# Mutating a minibinder against a bacterial pyrophosphokinase

The target is bacterial 2-amino-4-hydroxy-6-hydroxymethyldihydropteridine pyrophosphokinase.

Target sequence: MVRAFIGIGSNVGDRQAQAERALTHLSQHPQIEILKISRWHETKAVCLPGETQPDFINGAVQIETALMPEALHRTLKQIELRMGREPRPKKWRPRLIDLDLLFYGDQIVETPALKIPHPHAHERLFVLEPLAEIAPDFVHPVLKKAVAKLYRDMLERPQ

Starting binder: RTQEEKQKRFAKLLLDRARPSLGFPASTSNEELVAAHSEEEWRRYFRRRGIDPQSVALVFEFFGR

Predicted complex (target, then binder):
């Protein structure tokens, strides 16, 4: 069993309901156990001048799994697709749930299909903030910094 | 480790998030929390949050006494 971290994001329709449905799908997988769930965080969409988009919600989940990294990645993509086929109100878009594999224990995976740690996790506040809630002491296996430190560093960056 | 234990842990996580959302103190036990509302009120609360009815049934199975 390996500790892994998954980023969750949604910005269309009932965003919280979509994130919760993704959690339900994860919880139903026989080789996945959910251990921690962050609060949901609202994040402003980045728009061109004159455009508007709904804000995102983002969260992070700590799991324990017997799935190998590639199998876990495929499972996350299958959940995204399955949610696109579920009945929903007209305004919901099935492709607008994102499940990102952020870390898989201390492993480093670099293949064309899969990069672990996620190459941008350390530079995204919408990833670091919910991660710092559930795993502040987790050490990034490449950068050798705890999540809490990475989060603080991002908060201190000049805008 | 067993499927039952994993299901119970997930039901606990659902209640851990509901407790503050509904304004209950952190000291409220899971059994007290579940008893504070009717089954229909709980099903409505979880439905509005997109939580699957099967997961809701687990909450009542493990903590509905």
């Amino acid at each position: 069993m390996v500790r892994a971290f998954i980023g969750i994001g949604s910005n269309v329709g009932d965003r919280q309901a979509q994130a919760e449905r993704a959690l339900t799908h994860l919880s139903q997988h026989p080789q996945i156990e959910i251990l921690k769930i962050s609060r949901w965080h609202e994040t402003k969409a980045v728009c061109l001048p004159g455009e508007t988009q709904p804000d995102f919600i983002n969260g992070a989940v700590q799991i324990e799994t017997a799935l190998m990294p590639e199998a876990l990645h495929r499972t996350l993509k299958q959940i995204e697709l399955r949610m696109g086929r579920e009945p929903r109100p007209k305004k919901w878009r099935p492709r607008l749930i994102d499940l990102d594999l952020l870390f898989y224990g201390d492993q480093i995976v670099e293949t064309p299909a899969l990069k672990i740690p996620h190459p941008h996790a350390h530079e995204r506040l919408f990833v670091l903030e919910p991660l710092a809630e559930i795993a502040p002491d987790f050490v990034h296996p490449v950068l050798k910094k705890a999540v809490a430190k990475l989060y603080r560093d991002m908060l201190e960056r000049p805008q | 480790r067993t499927q039952e234990e994993k299901q119970k842990r997930f039901a606990k996580l659902l209640l851990d998030r509901a407790r503050p959302s509904l304004g209950f103190p952190a000291s409220t036990s899971n059994e007290e929390l579940v008893a504070a509302h009717s089954e229909e009120e709980w099903r409505r609360y979880f439905r509005r949050r997109g939580i699957d009815p099967q997961s809701v049934a687990l909450v009542f199975e493990f903590f509905g006494r």

Every structure here is computed, and every statement about binding is inferred from those predictions, with nothing measured.

## Binder helix 1 along the target's strand and helix

The first variant, Q3W with K6L, is predicted to bind far worse than the starting parent sequence. Binder Q3 only grazes target P30, while K6 hydrogen-bonds to that residue's backbone and lies against target E33. The model cannot place the variant reliably, perhaps because leucine's side chain cannot donate that bond, though the tryptophan may contribute.

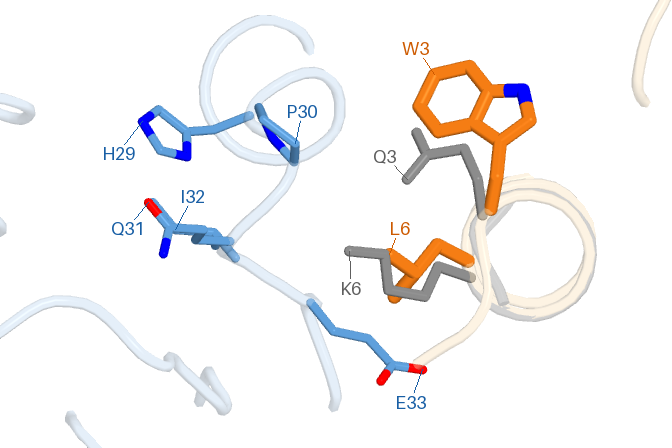
K6L and Q3W overlaid on the parent pose near target P30 and E33, with old side chains gray, new ones orange and target residues blue. In every panel, a dashed line is a polar contact in that particular model; the text follows the consensus of the predictions, so the two can differ.

With R9W and S55Q, predicted affinity decreases sharply. Binder R9 forms a salt bridge with target E33 and rests on L35, whereas binder S55 just brushes target T24. No dependable pose remains, and the lost charge pair is a plausible cause.

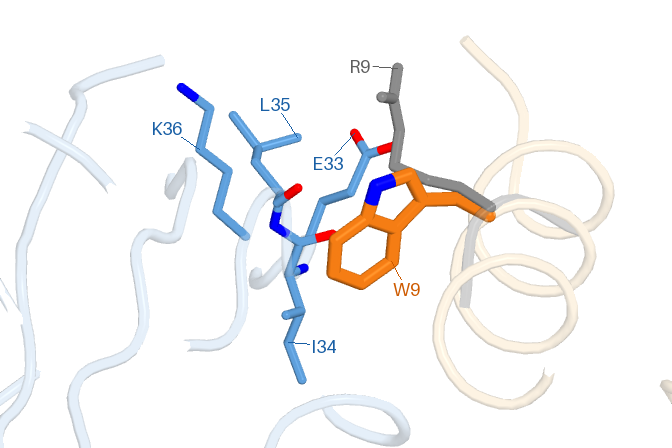
R9W overlaid on the parent pose beside target E33 and L35.

Combining K6E, F10M and G50P gives a much poorer predicted binder. The parent's F10 sits among target L23, S27 and I34, between helix and strand. Methionine removes that ring, glutamate brings a like charge toward target E33, and proline constrains a loop skimming target A17 and E20. Any of these could explain the uncertain placement.

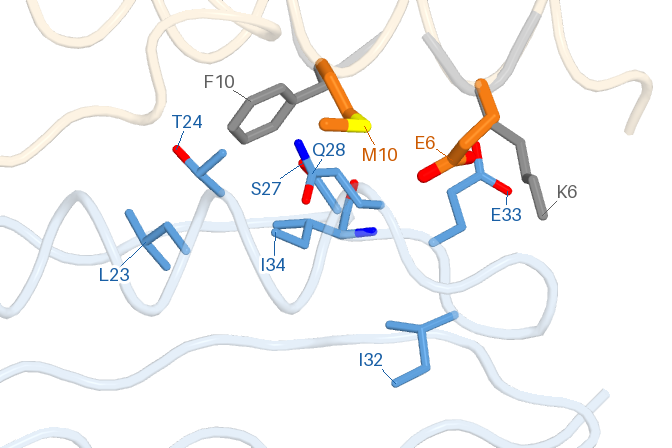
F10M and K6E overlaid on the parent pose near target L23, S27, E33 and I34.

The R1N and F10A variant is far less likely to bind, by the model. Binder R1 has no consistent partner, so suspicion for the unresolved interface falls on alanine, whose methyl group cannot fill the ring's space.

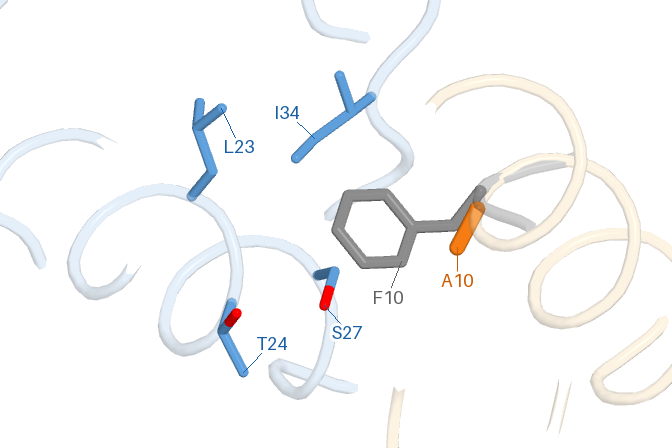
F10A overlaid on the parent pose facing target L23, S27 and I34.

F10L with R48M is also predicted to bind far worse. Binder R48 makes no lasting target contact, and leucine keeps position 10 hydrophobic, yet the complex becomes ill defined. The site may need phenylalanine's flat shape as well as its hydrophobicity.

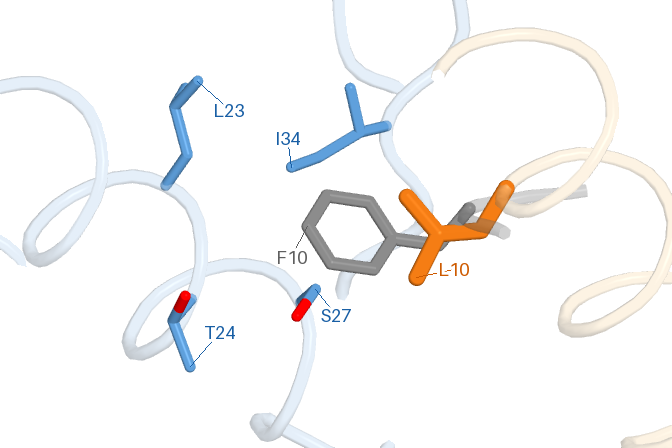
F10L beside target L23, T24, S27 and I34.

R1M, Q3Y and F10Y together make a poorer predicted binder, though the drop is smaller. Binder Y10 retains target S27 and I34 but loses L23, suggesting that the hydroxyl suits this nonpolar spot badly. Binder M1 reaches target E33, Y3 finds no regular partner, and binder Q54 loses its hydrogen bond to target Q28.

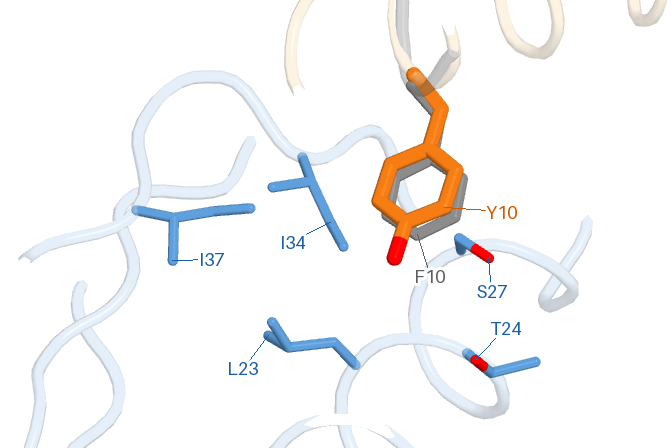
F10Y among target L23, S27, I34 and I37.

Predicted affinity decreases steeply with R1K, L13F and R49P. Binder L13 nestles against target I34, L35 and I37, where a rigid ring may fit poorly. Binder R49 has little contact, but proline could distort helix 3. Without a trustworthy pose, these explanations stay open.

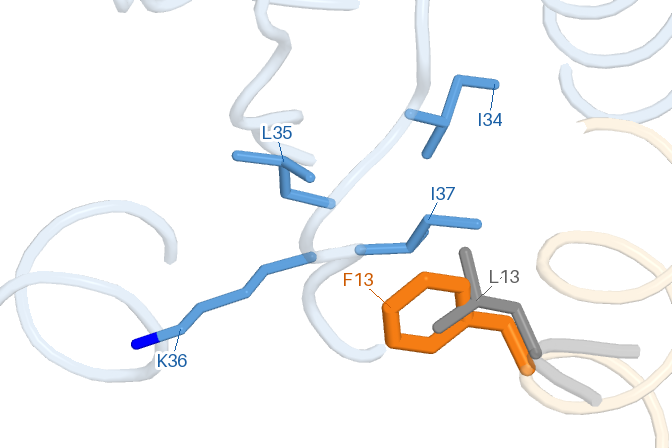
L13F against target I34, L35 and I37.

R17T paired with R48W yields a far poorer predicted binder. Binder R17 makes a salt bridge to target E20 and leans on I37. Threonine is short, uncharged and less comfortable in a helix, which may be why the variant finds no clear position, although the tryptophan cannot be excluded.

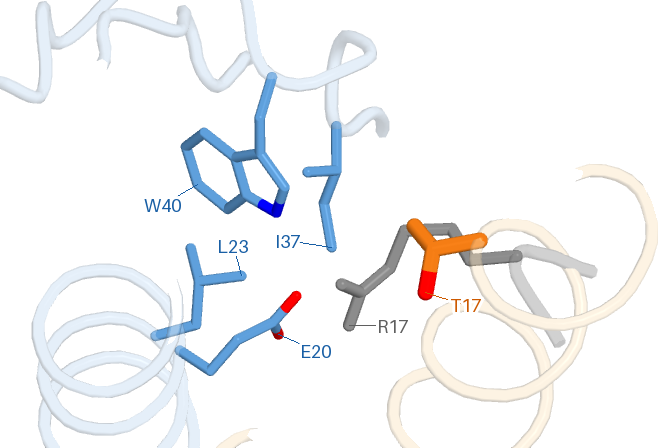
R17T near target E20, I37 and W40.

R9K and F10L leave the binder much less likely to bind, by the model. Lysine preserves the charge facing target E33, and leucine the hydrophobicity facing target L23 and I34, but the docking is unreliable. F10L has already appeared in a similar loss, so lysine's own effect is unknown.

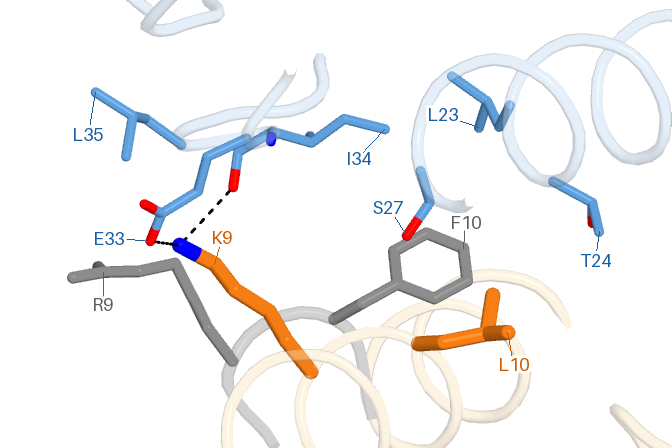
R9K and F10L with target L23, S27, E33, I34 and L35.

The variant carrying K6Q, R9Y and L13A is predicted to bind far worse. It removes two positive charges beside target E33 and most of the side chain covering target I34, L35 and I37. No convincing complex emerges, probably because too little holds the strand. The starting design remains the parent sequence.

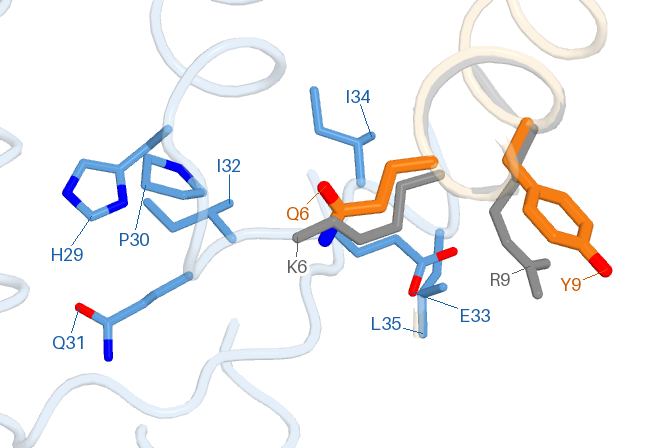
K6Q and R9Y overlaid on the parent pose near target P30, E33 and L35.

## The binder's periphery and the hydrophobic centre

With P20A and R48E, predicted affinity increases, and both mutations enter the parent sequence. Neither binder position consistently touches the target before or after, so their contacts do not explain the gain. Alanine might steady helix 1, but that is conjecture. In this new parent, binder R1 forms a salt bridge with target E33.

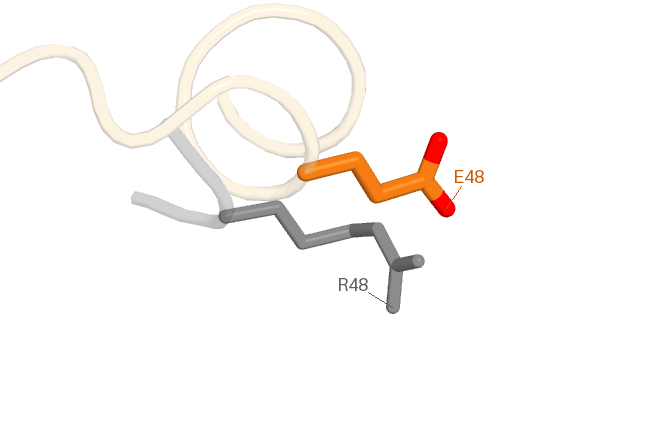
R48E on the binder, with no target residue near enough to draw.

R1K, L13V and R49E give a poorer predicted binder than the new parent sequence. Binder K1 keeps the salt bridge to target E33, and E49 keeps the parent's backbone hydrogen bond to target Q16. Valine still meets target L35 and I37 but no longer I34, so its shorter reach is a reasonable suspect.

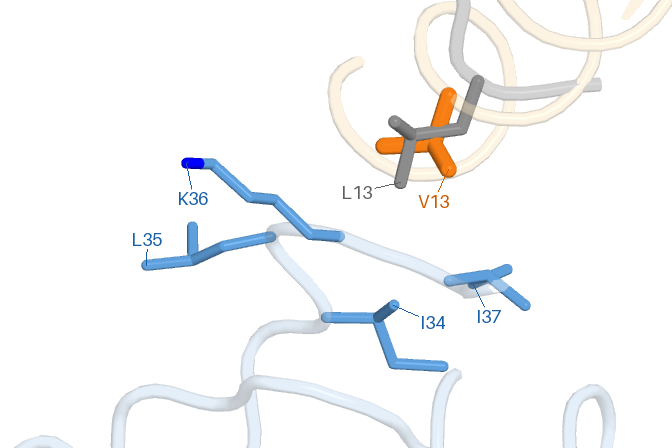
L13V beside target I34, L35 and I37.

The combination of R1N, F10L and D52E is predicted to bind much worse. It removes a charge paired with target E33, replaces the central ring and lengthens a side chain resting on target T24. As with every variant containing F10L, the binder's position cannot be trusted.

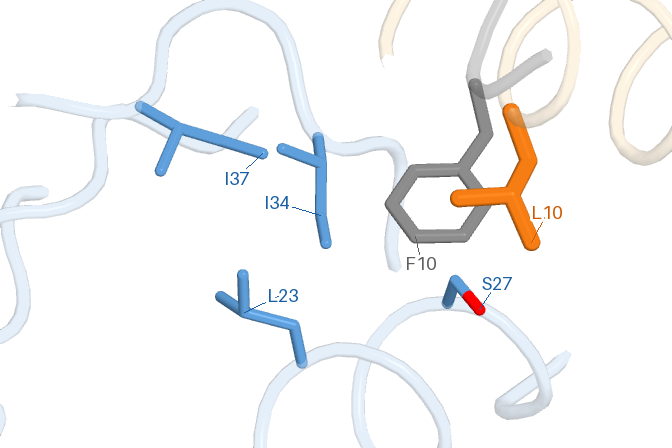
F10L facing target L23, S27, I34 and I37.

## Around target E20 and W40

E4A with R17Q makes binding far less likely, by the model. Binder E4 has no regular target partner, while R17 pairs with target E20. Neutral glutamine gives up that salt bridge, but the variant has no reliable pose to show whether this is the cause.

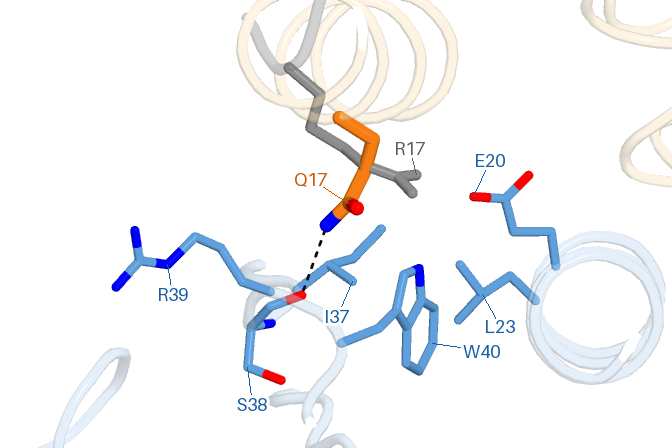
R17Q near target E20, I37, S38 and W40.

A11F, R17Q and A26R produce a far better predicted binder, and all three join the parent sequence. The binder shifts, and its Q17 now lies against target E20 and I37, hydrogen-bonding to W40 and to the backbone of I37 and S38. An amide suits such a site because it both donates and accepts hydrogen bonds. Binder F11 has no persistent target contact, and R26 sits near the like charge of target R39.

In the shifted pose, binder F10 gains target T24, binder L14 meets target E20, and binder R47 makes a backbone hydrogen bond to target R21. Binder R49, I51 and D52 release target Q16, E20 and T24, respectively. Since R17Q also appears in the preceding variant, its value seems to depend on the accompanying mutations, and none can take sole credit.

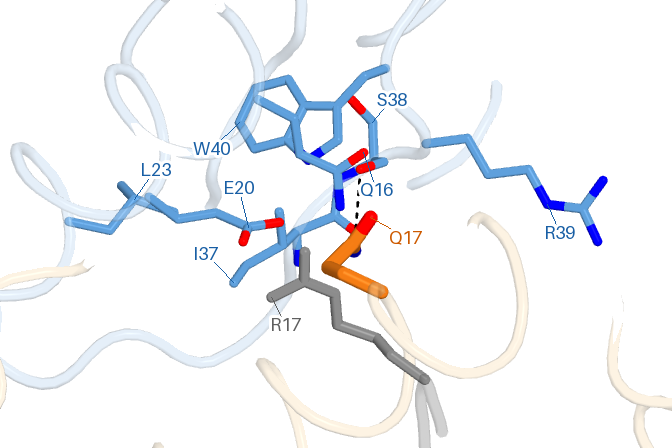
R17Q with target E20, I37, S38, R39 and W40.

Against this parent sequence, Q17W with R26A decreases predicted affinity greatly. Restoring alanine removes a possible repulsion from target R39, yet the pose becomes uncertain. Bulky tryptophan probably cannot reproduce glutamine's hydrogen bonds, although binder R26 may matter in ways its contacts do not show.

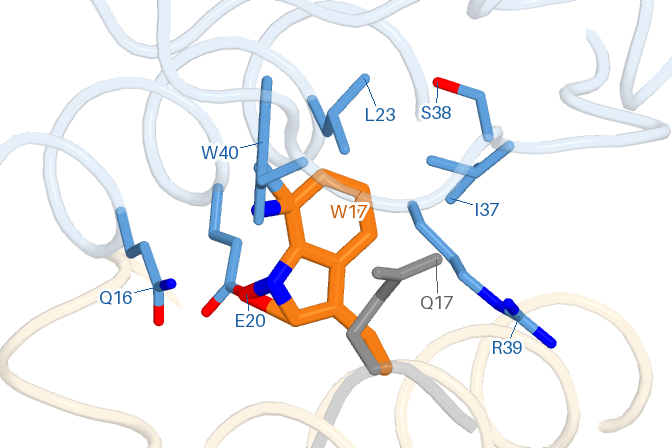
Q17W beside target E20, I37, S38 and W40.

## Around target E33 and I34

K6E with F10Y is predicted to bind far worse, and neither mutation is kept. In the parent, binder K6 lies against target E33, and F10 against target L23, T24, S27 and I34. The variant's interface is unresolved, but charge repulsion and an awkward hydroxyl would both fit the earlier results.

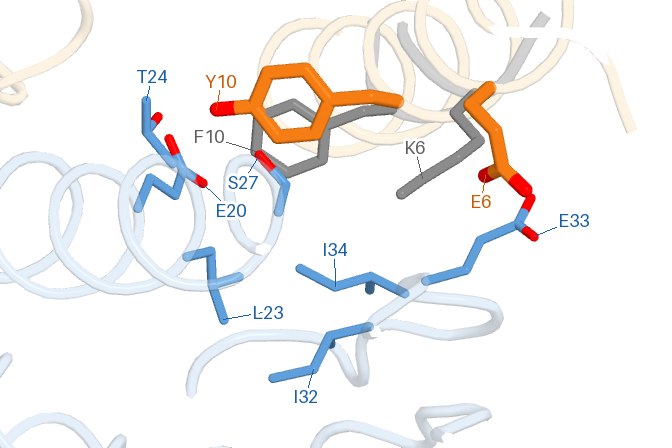
F10Y and K6E overlaid on the parent pose near target L23, S27, E33 and I34.

## The whole interface

The best design carries A11F, R17Q, P20A, A26R and R48E. It is predicted to bind far better than the start, with a confidently modelled interface.

Final binder: RTQEEKQKRFFKLLLDQARASLGFPRSTSNEELVAAHSEEEWRRYFRERGIDPQSVALVFEFFGR

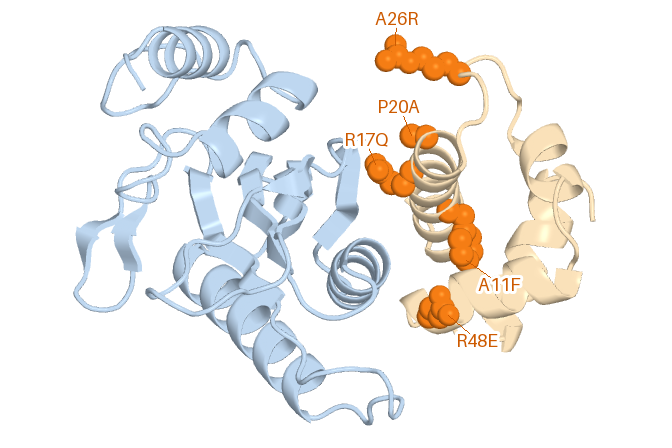
The final complex, with the target pale blue, the binder pale orange and side chains that differ from the start as orange spheres.

The predictions favor an interface carried by binder helix 1, though mutations always come in groups, so each preference is an inference. At its centre they favor phenylalanine at position 10, between the target's helix and strand, and leucine at 13, covering target I34, L35 and I37. On one side, positive side chains at binder positions 1, 6 and 9 surround target E33. On the other, glutamine at 17 offers hydrogen bonds to target I37, S38 and W40, but is favored only in the variant that also brings binder F11 and R26.

Binder L14 and helix 3 add support along the target's helix, including a final salt bridge from binder R49 to target E20. Binder A20 and E48 are favored as a pair, despite the like charge of target D14 near E48. The predictions argue against replacing binder F10, even conservatively, changing the size of L13, removing positive charge near target E33, or putting threonine or tryptophan at binder position 17.